The binder covers a patch of strands and loops on the ribosomal-protein-alanine acetyltransferase of Desulfobacca acetoxidans, where aromatic and aliphatic side chains lie among charged ones. All structures and effects described here come from a prediction model, and real binding may differ.

The target sequence is: MRVNSCIRNNPETSNLIFSLATADDLDELVAIENQAFPFPWPCQHFIAELAKDYSRTLLAIRQNRQEREICGYIIFWLIFDEMHILNLAVKTGYRRQGIARALIHRAMQTASCNQVRIVWLEVRPSNQAALSLYHSLGFRCVARRKKYYSETGEDALIMSRALP

The 68-residue starting binder is: MSNAERRAELYEELKRLLQEYAEKHGLPFDPDAPISEWPEVVRSLAERGADEEFRELNDIFREYRRLQ

A model of the two together, with the target as the first chain:
Amino acid sequence: MRVNSCIRNNPETSNLIFSLATADDLDELVAIENQAFPFPWPCQHFIAELAKDYSRTLLAIRQNRQEREICGYIIFWLIFDEMHILNLAVKTGYRRQGIARALIHRAMQTASCNQVRIVWLEVRPSNQAALSLYHSLGFRCVARRKKYYSETGEDALIMSRALP
Amino acid sequence: MSNAERRAELYEELKRLLQEYAEKHGLPFDPDAPISEWPEVVRSLAERGADEEFRELNDIFREYRRLQ
């Protein structure tokens, strides 16, 4: 049942722009990463991803007349006919506004234009919010890798979704 | 040369290079596994910073797929 059509966006979602990161974005990416994760990627990881032609760092940006602010990012690789999500973060003040969902959706559109047939990711079992999000986007758990995350010794859940 | 013959050449080239690069980097690779399972090894190469080897494999695979 579709009650109240989504014809009108609220101001927060109507101001979102999606673009690929450049080196100018690095300080802001690192700041978001440090607040989002207990074991954050160092700046050098972001620099390395920007140098790889098979890697994409896609930004969700809030743009108004005076300011441009990164609200979140997704980092993924294109490997053969597969997309592999490596990192996904939403800036603390922008959570619960559908930004992570929008980033994944936009990244999958990019993948479809590159003839990708399947999307893969690894997620901590303890990350219930991410698990719920991925399930709602049609990802399903297909495997478990023991002690994948070296910092905590936590297993990884391997999830995938086919693209048409 | 037919598309089928060219595809077979690219498949064998991919397999040969994957075996070579997997051995070089100490990675497991089963050349008898279906090609749909090969991306796991290719990802492991990328995680080790073997960017040129990764790019080469990706380029060959794209041509292989295009000739379907």
């Amino acid at each position: 049942m579709r009650v109240n059509s989504c014809i009108r966006n609220n101001p927060e979602t109507s101001n979102l722009i999606f673009s690929l990161a450049t080196a100018d974005d690095l300080d802001e990416l690192v700041a978001i990463e440090n607040q989002a994760f207990p074991f954050p990627w160092p700046c050098q990881h972001f620099i390395a991803e920007l140098a790889k032609d098979y890697s994409r760092t896609l930004l969700a940006i809030r743009q108004n007349r005076q300011e441009r602010e990164i609200c979140g990012y997704i980092i993924f690789w294109l490997i053969f006919d597969e997309m592999h999500i490596l990192n996904l973060a939403v800036k603390t003040g922008y959570r619960r506004q559908g930004i992570a969902r929008a980033l994944i959706h936009r990244a999958m559109q990019t993948a479809s234009c590159n003839q990708v047939r399947i999307v893969w990711l690894e997620v901590r079992p303890s990350n219930q919010a991410a698990l719920s999000l991925y399930h709602s986007l049609g990802f399903r758990c297909v495997a478990r890798r023991k002690k994948y995350y070296s910092e905590t010794g936590e297993d990884a859940l391997i999830m995938s979704r086919a693209l048409p | 040369m037919s598309n089928a013959e060219r595809r077979a050449e690219l498949y064998e080239e991919l397999k040969r290079l994957l075996q070579e690069y997997a051995e070089k980097h100490g990675l497991p690779f089963d050349p008898d596994a279906p090609i749909s399972e090969w991306p796991e090894v290719v990802r492991s190469l990328a995680e080790r910073g073997a960017d040129e080897e990764f790019r080469e494999l990706n380029d060959i695979f794209r041509e292989y797929r295009r000739l379907q």

The binder's second and third helices lie across the target's Y54, W77, I79 and F80. Each step mutates the current lead, the best design so far, and is compared with it. Mutated positions always belong to the binder.

## Step 1: Position 43

What does R to K at position 43 do? Predicted affinity falls sharply. In helix 2, arginine packs against the target's W77, I79 and H84, hydrogen-bonds to H84 and forms a salt bridge with E122. Lysine keeps the packing and salt bridge but loses the hydrogen bond, suggesting that arginine's broad guanidinium group matters beyond its charge. The binder's R65 also loses its bond to the target's Q115 backbone.

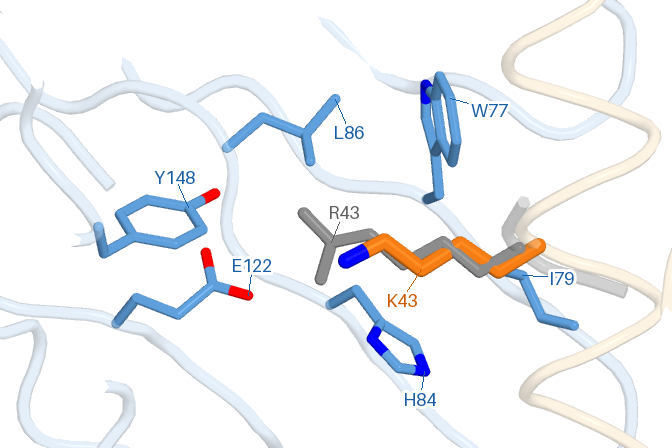
R to K at position 43 near the target's W77, H84 and E122, with the old side chain gray, the new one orange and target residues blue. These views use one predicted model apiece and draw its polar contacts as dashes; only those that persist from model to model count as bonds in the text.

## Step 2: Position 51

How does D to N at position 51 fare? The calculation strongly disfavors it. This helix 3 aspartate hydrogen-bonds to the target's Y54, whereas asparagine bonds to the target's D53 backbone. The binder's E40 also loses its salt bridge with the target's R145. A carboxylate may be the better partner for the tyrosine.

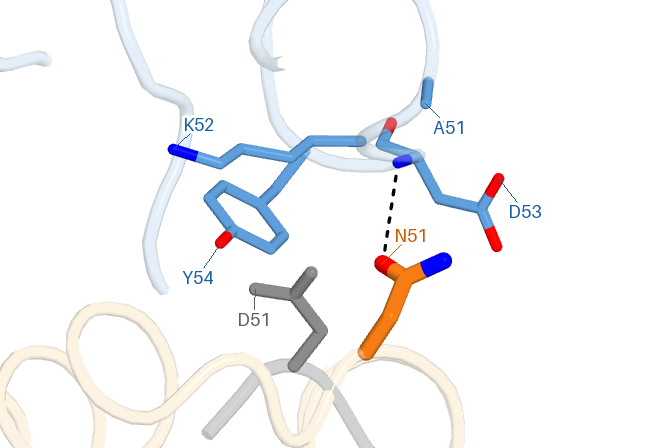
D to N at position 51, with the target's K52, D53 and Y54.

## Step 3: Positions 14 and 40

What follows from L to T at position 14 with E to V at position 40? The pair is expected to reduce affinity. Either residue at 14, in helix 1, only grazes the target's F80, while valine at 40 gives up the salt bridge with the target's R145. That could explain the loss, but so could poorer packing within the binder around threonine.

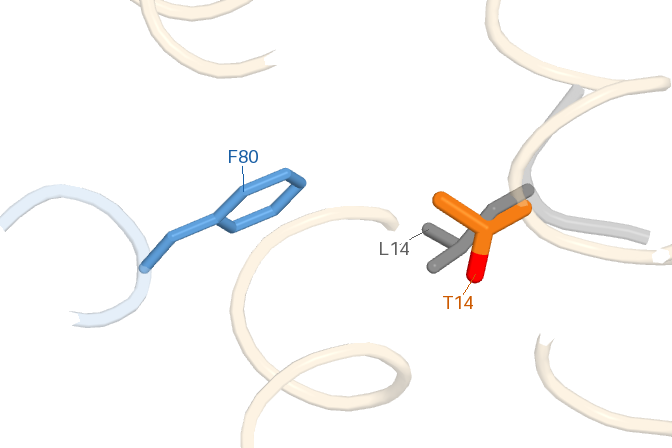
L to T at position 14, with the target's F80.

## Step 4: Positions 58 and 61

How does helix 3 take N to M at position 58 and F to L at position 61? The result is a large predicted loss, and the model cannot place the binder reliably. In the current lead, N58 hydrogen-bonds to the target's backbone at L78 and F80, and F61 rests against the target's F80 and D81. Methionine lacks the amide and leucine the ring, and either could be responsible.

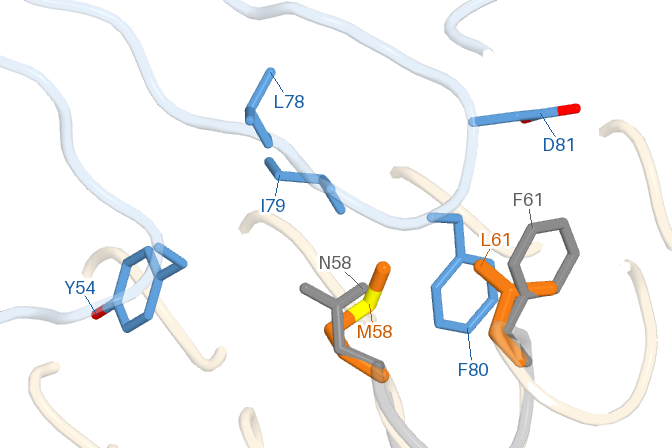
N to M at position 58 and F to L at position 61, laid onto the earlier pose by the target's L78, F80 and D81.

## Step 5: Position 51

What about D to K at position 51? Predicted affinity drops steeply, with no trustworthy binding arrangement. Lysine cannot accept a hydrogen bond from the target's Y54 and would bring positive charge near its K52. Together with step 2, this suggests a preference for an acid here.

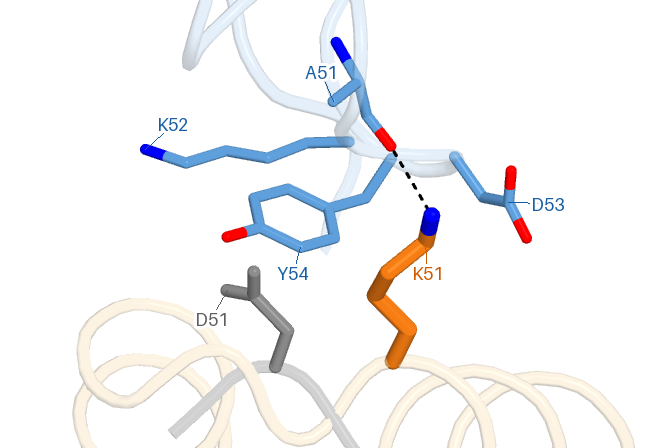
D to K at position 51, with the target's K52, D53 and Y54.

## Step 6: Positions 55 and 65

What comes of R to K at position 55 and R to Q at position 65? Predicted affinity rises. In helix 3, R55 hardly reaches the target's D53, but lysine forms a salt bridge with it. Glutamine at 65 keeps the contacts with the target's Q115 while removing a positive charge near its R117, which gains a hydrogen bond from the binder's S36 backbone. Either mutation may help, and both enter the current lead.

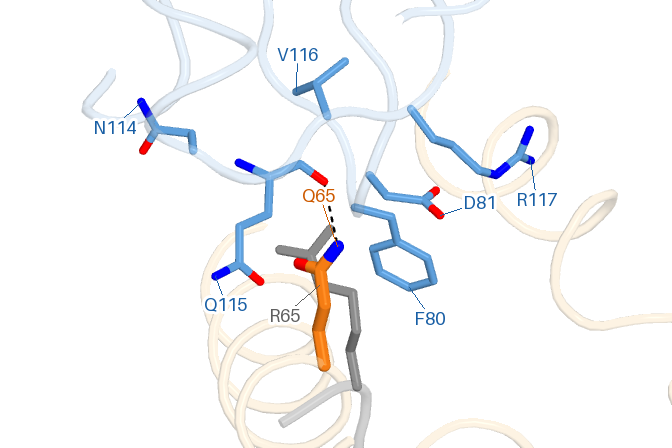
R to Q at position 65, with the target's Q115 and R117.

## Step 7: Positions 19 and 43

How do Q to V at position 19 and R to K at position 43 fare together? The calculation disfavors them. Position 19, in helix 1, has no lasting target contact with either residue. Lysine again drops the hydrogen bond to the target's H84, and the binder's N58 loses its bond to the target's L78 backbone. Step 1 makes lysine the likelier cause.

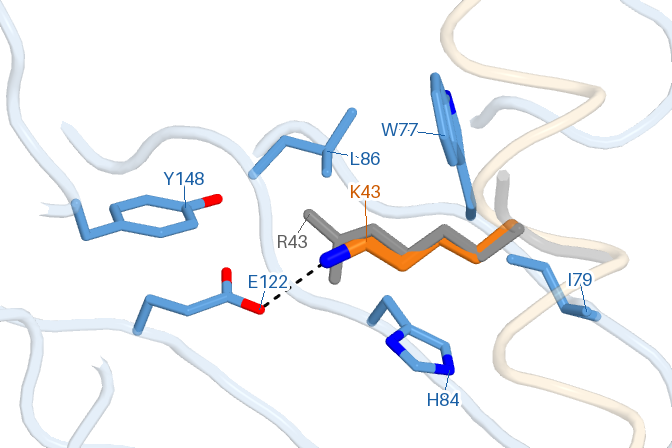
R to K at position 43, with the target's W77, H84 and E122.

## Step 8: Positions 39 and 43

What if P to A at position 39 accompanies R to K at position 43? A large predicted loss follows. Like proline, alanine in helix 2 touches the target's F80 and E82. Lysine loses both the bond to the target's H84 and the packing on W77, and the binder's S36 and N58 also shed hydrogen bonds. Alanine's share cannot be separated out.

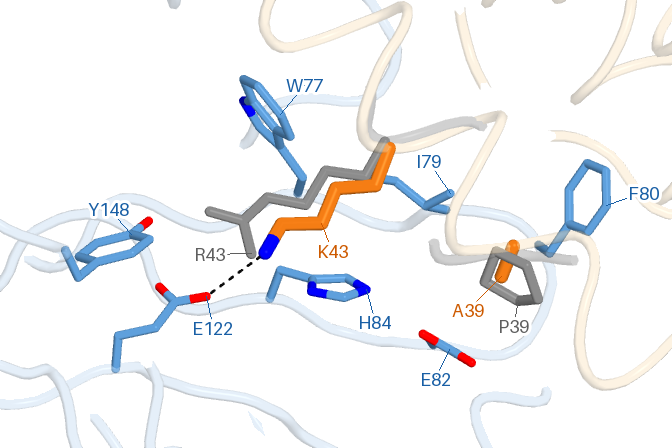
P to A at position 39 and R to K at position 43, with the target's W77, F80, E82 and H84.

## Step 9: Position 54

What does F to V at position 54 bring? It is expected to enhance affinity greatly, and the variant becomes the current lead. Phenylalanine in helix 3 packs against the target's Y54 and I79, valine against Y54 alone. The binder also loses the K55 salt bridge and the S36 and Q65 hydrogen bonds, so the contacts do not explain the gain. Perhaps the smaller side chain lets the helix settle more comfortably.

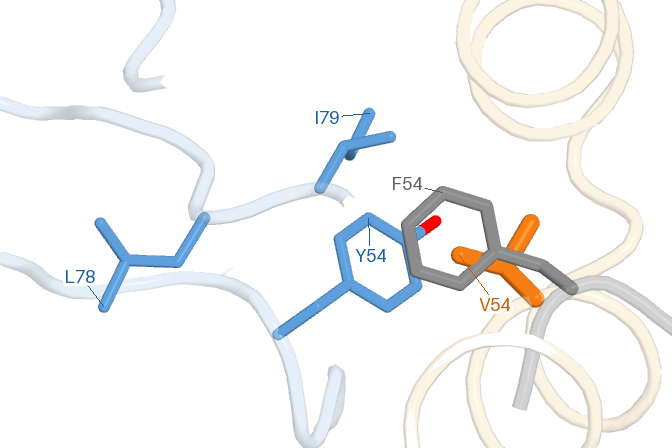
F to V at position 54, with the target's Y54 and I79.

## Step 10: Position 61

Does F to Y at position 61 make a difference? Predicted affinity is essentially unchanged, so the current lead stays. Tyrosine preserves the packing on the target's F80 and D81 and adds a hydrogen bond to D81. That bond may do little more than replace bonds to water.

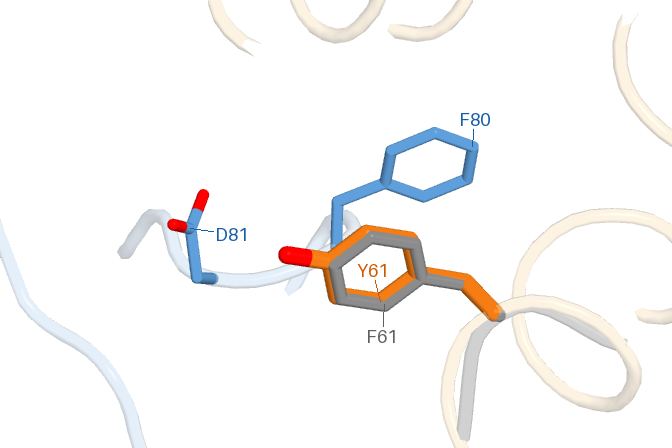
F to Y at position 61, with the target's F80 and D81.

## Step 11: Positions 54 and 61

How about V to I at position 54 with F to M at position 61? The pair is strongly disfavored by the calculation. Isoleucine still meets the target's Y54, while methionine keeps contact with the target's F80 but loses D81. The missing ring is a plausible cause, as is the extra bulk at 54.

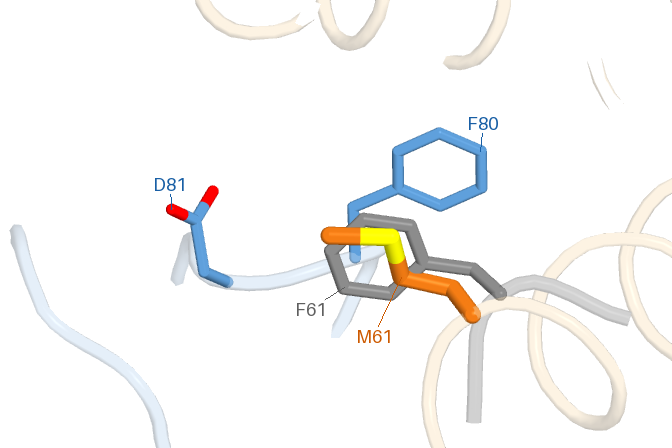
F to M at position 61, with the target's F80 and D81.

## Step 12: Positions 43 and 54

Where do R to K at position 43 and V to R at position 54 lead? Predicted affinity falls a long way, and the binder's placement becomes uncertain. Lysine alone is already costly in step 1. Arginine puts a long, charged chain where valine packs against the target's Y54, which may add to the loss.

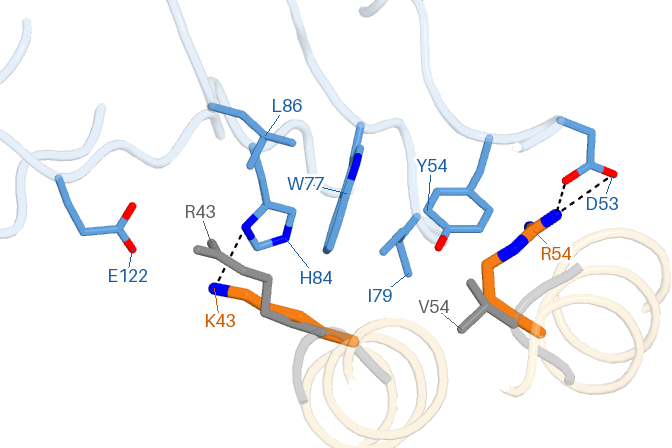
R to K at position 43 and V to R at position 54, with the target's Y54, W77, H84 and E122.

## Step 13: Positions 38 and 39

What happens with W to Y at position 38 and P to H at position 39? They are expected to reduce affinity substantially. Tyrosine packs on the target's F80, which tryptophan only brushes, and histidine adds a hydrogen bond to the target's E82. However, the binder shifts and its R43 leaves the target's W77. The new helix 2 contacts seem to come at the expense of the overall fit.

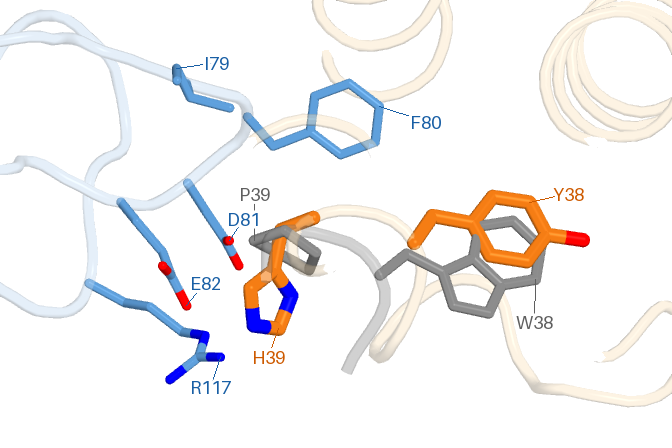
W to Y at position 38 and P to H at position 39, with the target's F80 and E82.

## Step 14: Position 54

What is the effect of V to A at position 54? It brings a predicted loss. Alanine still touches the target's Y54, but the binder's R43 loses its bond to the target's H84 and sits near the like-charged R145. Valine may fill a space that alanine underfills and phenylalanine crowds.

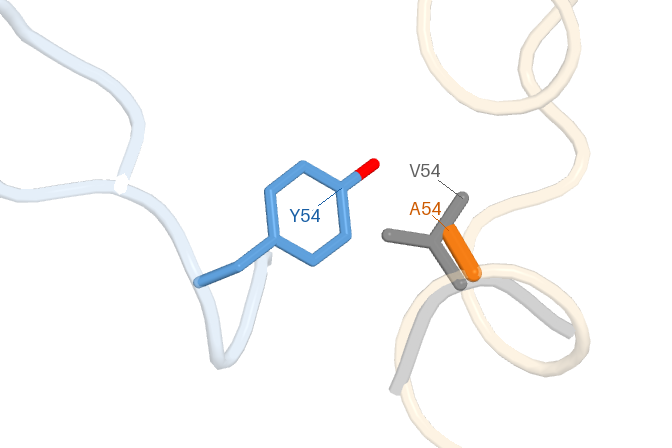
V to A at position 54, with the target's Y54.

## Step 15: Position 42

How is V to F at position 42 received? Predicted affinity falls markedly. Valine in helix 2 packs on the target's I79 and F80, phenylalanine on F80 only. The binder's I35 and W38 gain packing on F80, but its R43 trades the target's W77, the H84 hydrogen bond and E122 for a salt bridge with E82. The ring probably pushes the helix out of place.

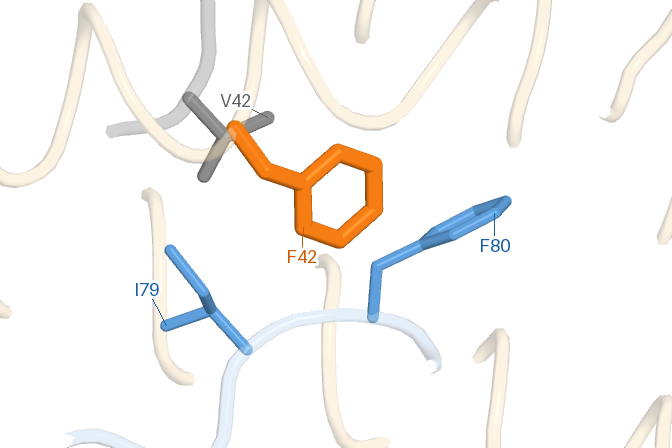
V to F at position 42, with the target's I79 and F80.

## Step 16: Position 58

What does N to D at position 58 yield? The predicted loss is large, and no dependable pose emerges. Asparagine bonds to the target's backbone at L78 and F80, and its amide can both donate and accept hydrogen bonds. Aspartate can only accept and would probably bury a charge, which may explain the result.

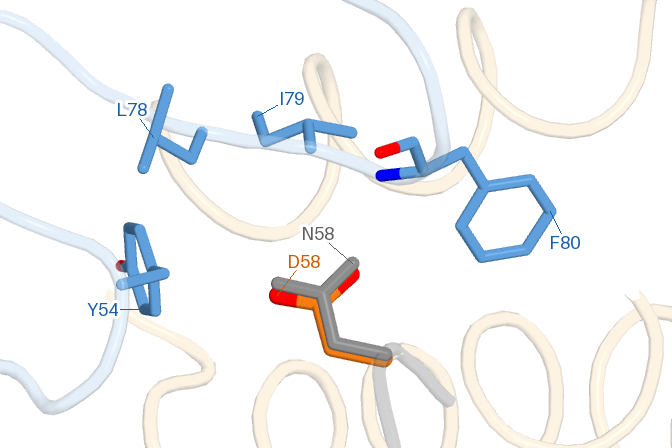
N to D at position 58, laid onto the earlier pose by the target's L78 and F80.

## What the target asks of a binder

The best design comes from step 9, with V54, K55 and Q65 replacing the starting residues. Its interface is confidently modelled, and its predicted affinity is far above the start.

Its sequence is: MSNAERRAELYEELKRLLQEYAEKHGLPFDPDAPISEWPEVVRSLAERGADEEVKELNDIFREYQRLQ

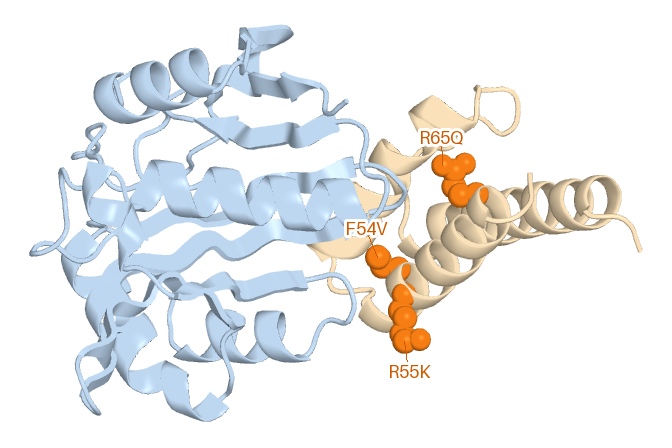
The final complex, with the target pale blue, the binder pale orange and side chains that differ from the start as orange spheres.

In helix 2, the predictions favor arginine at 43, reaching the target's W77, H84 and E122, and compact valine at 42 against I79 and F80. The binder's P39, A46 and E47 complete this face, although their individual roles are untested.

In helix 3, they favor aspartate at 51 and valine at 54, both facing the target's Y54, and asparagine at 58 for the target's backbone. The binder's L57 and an aromatic ring at 61, either F or Y, cover the target's F80. K55 and Q65 are favored as a pair, though their salt bridge and hydrogen bond are absent from the final model.

The calculations advise against lysine at 43, removing the acid at 51, aspartate at 58, phenylalanine at 42 or 54, and shrinking 54 to alanine. Overall, they favor well-sized side chains that preserve the polar bonds at 43, 51 and 58 over simply adding contacts.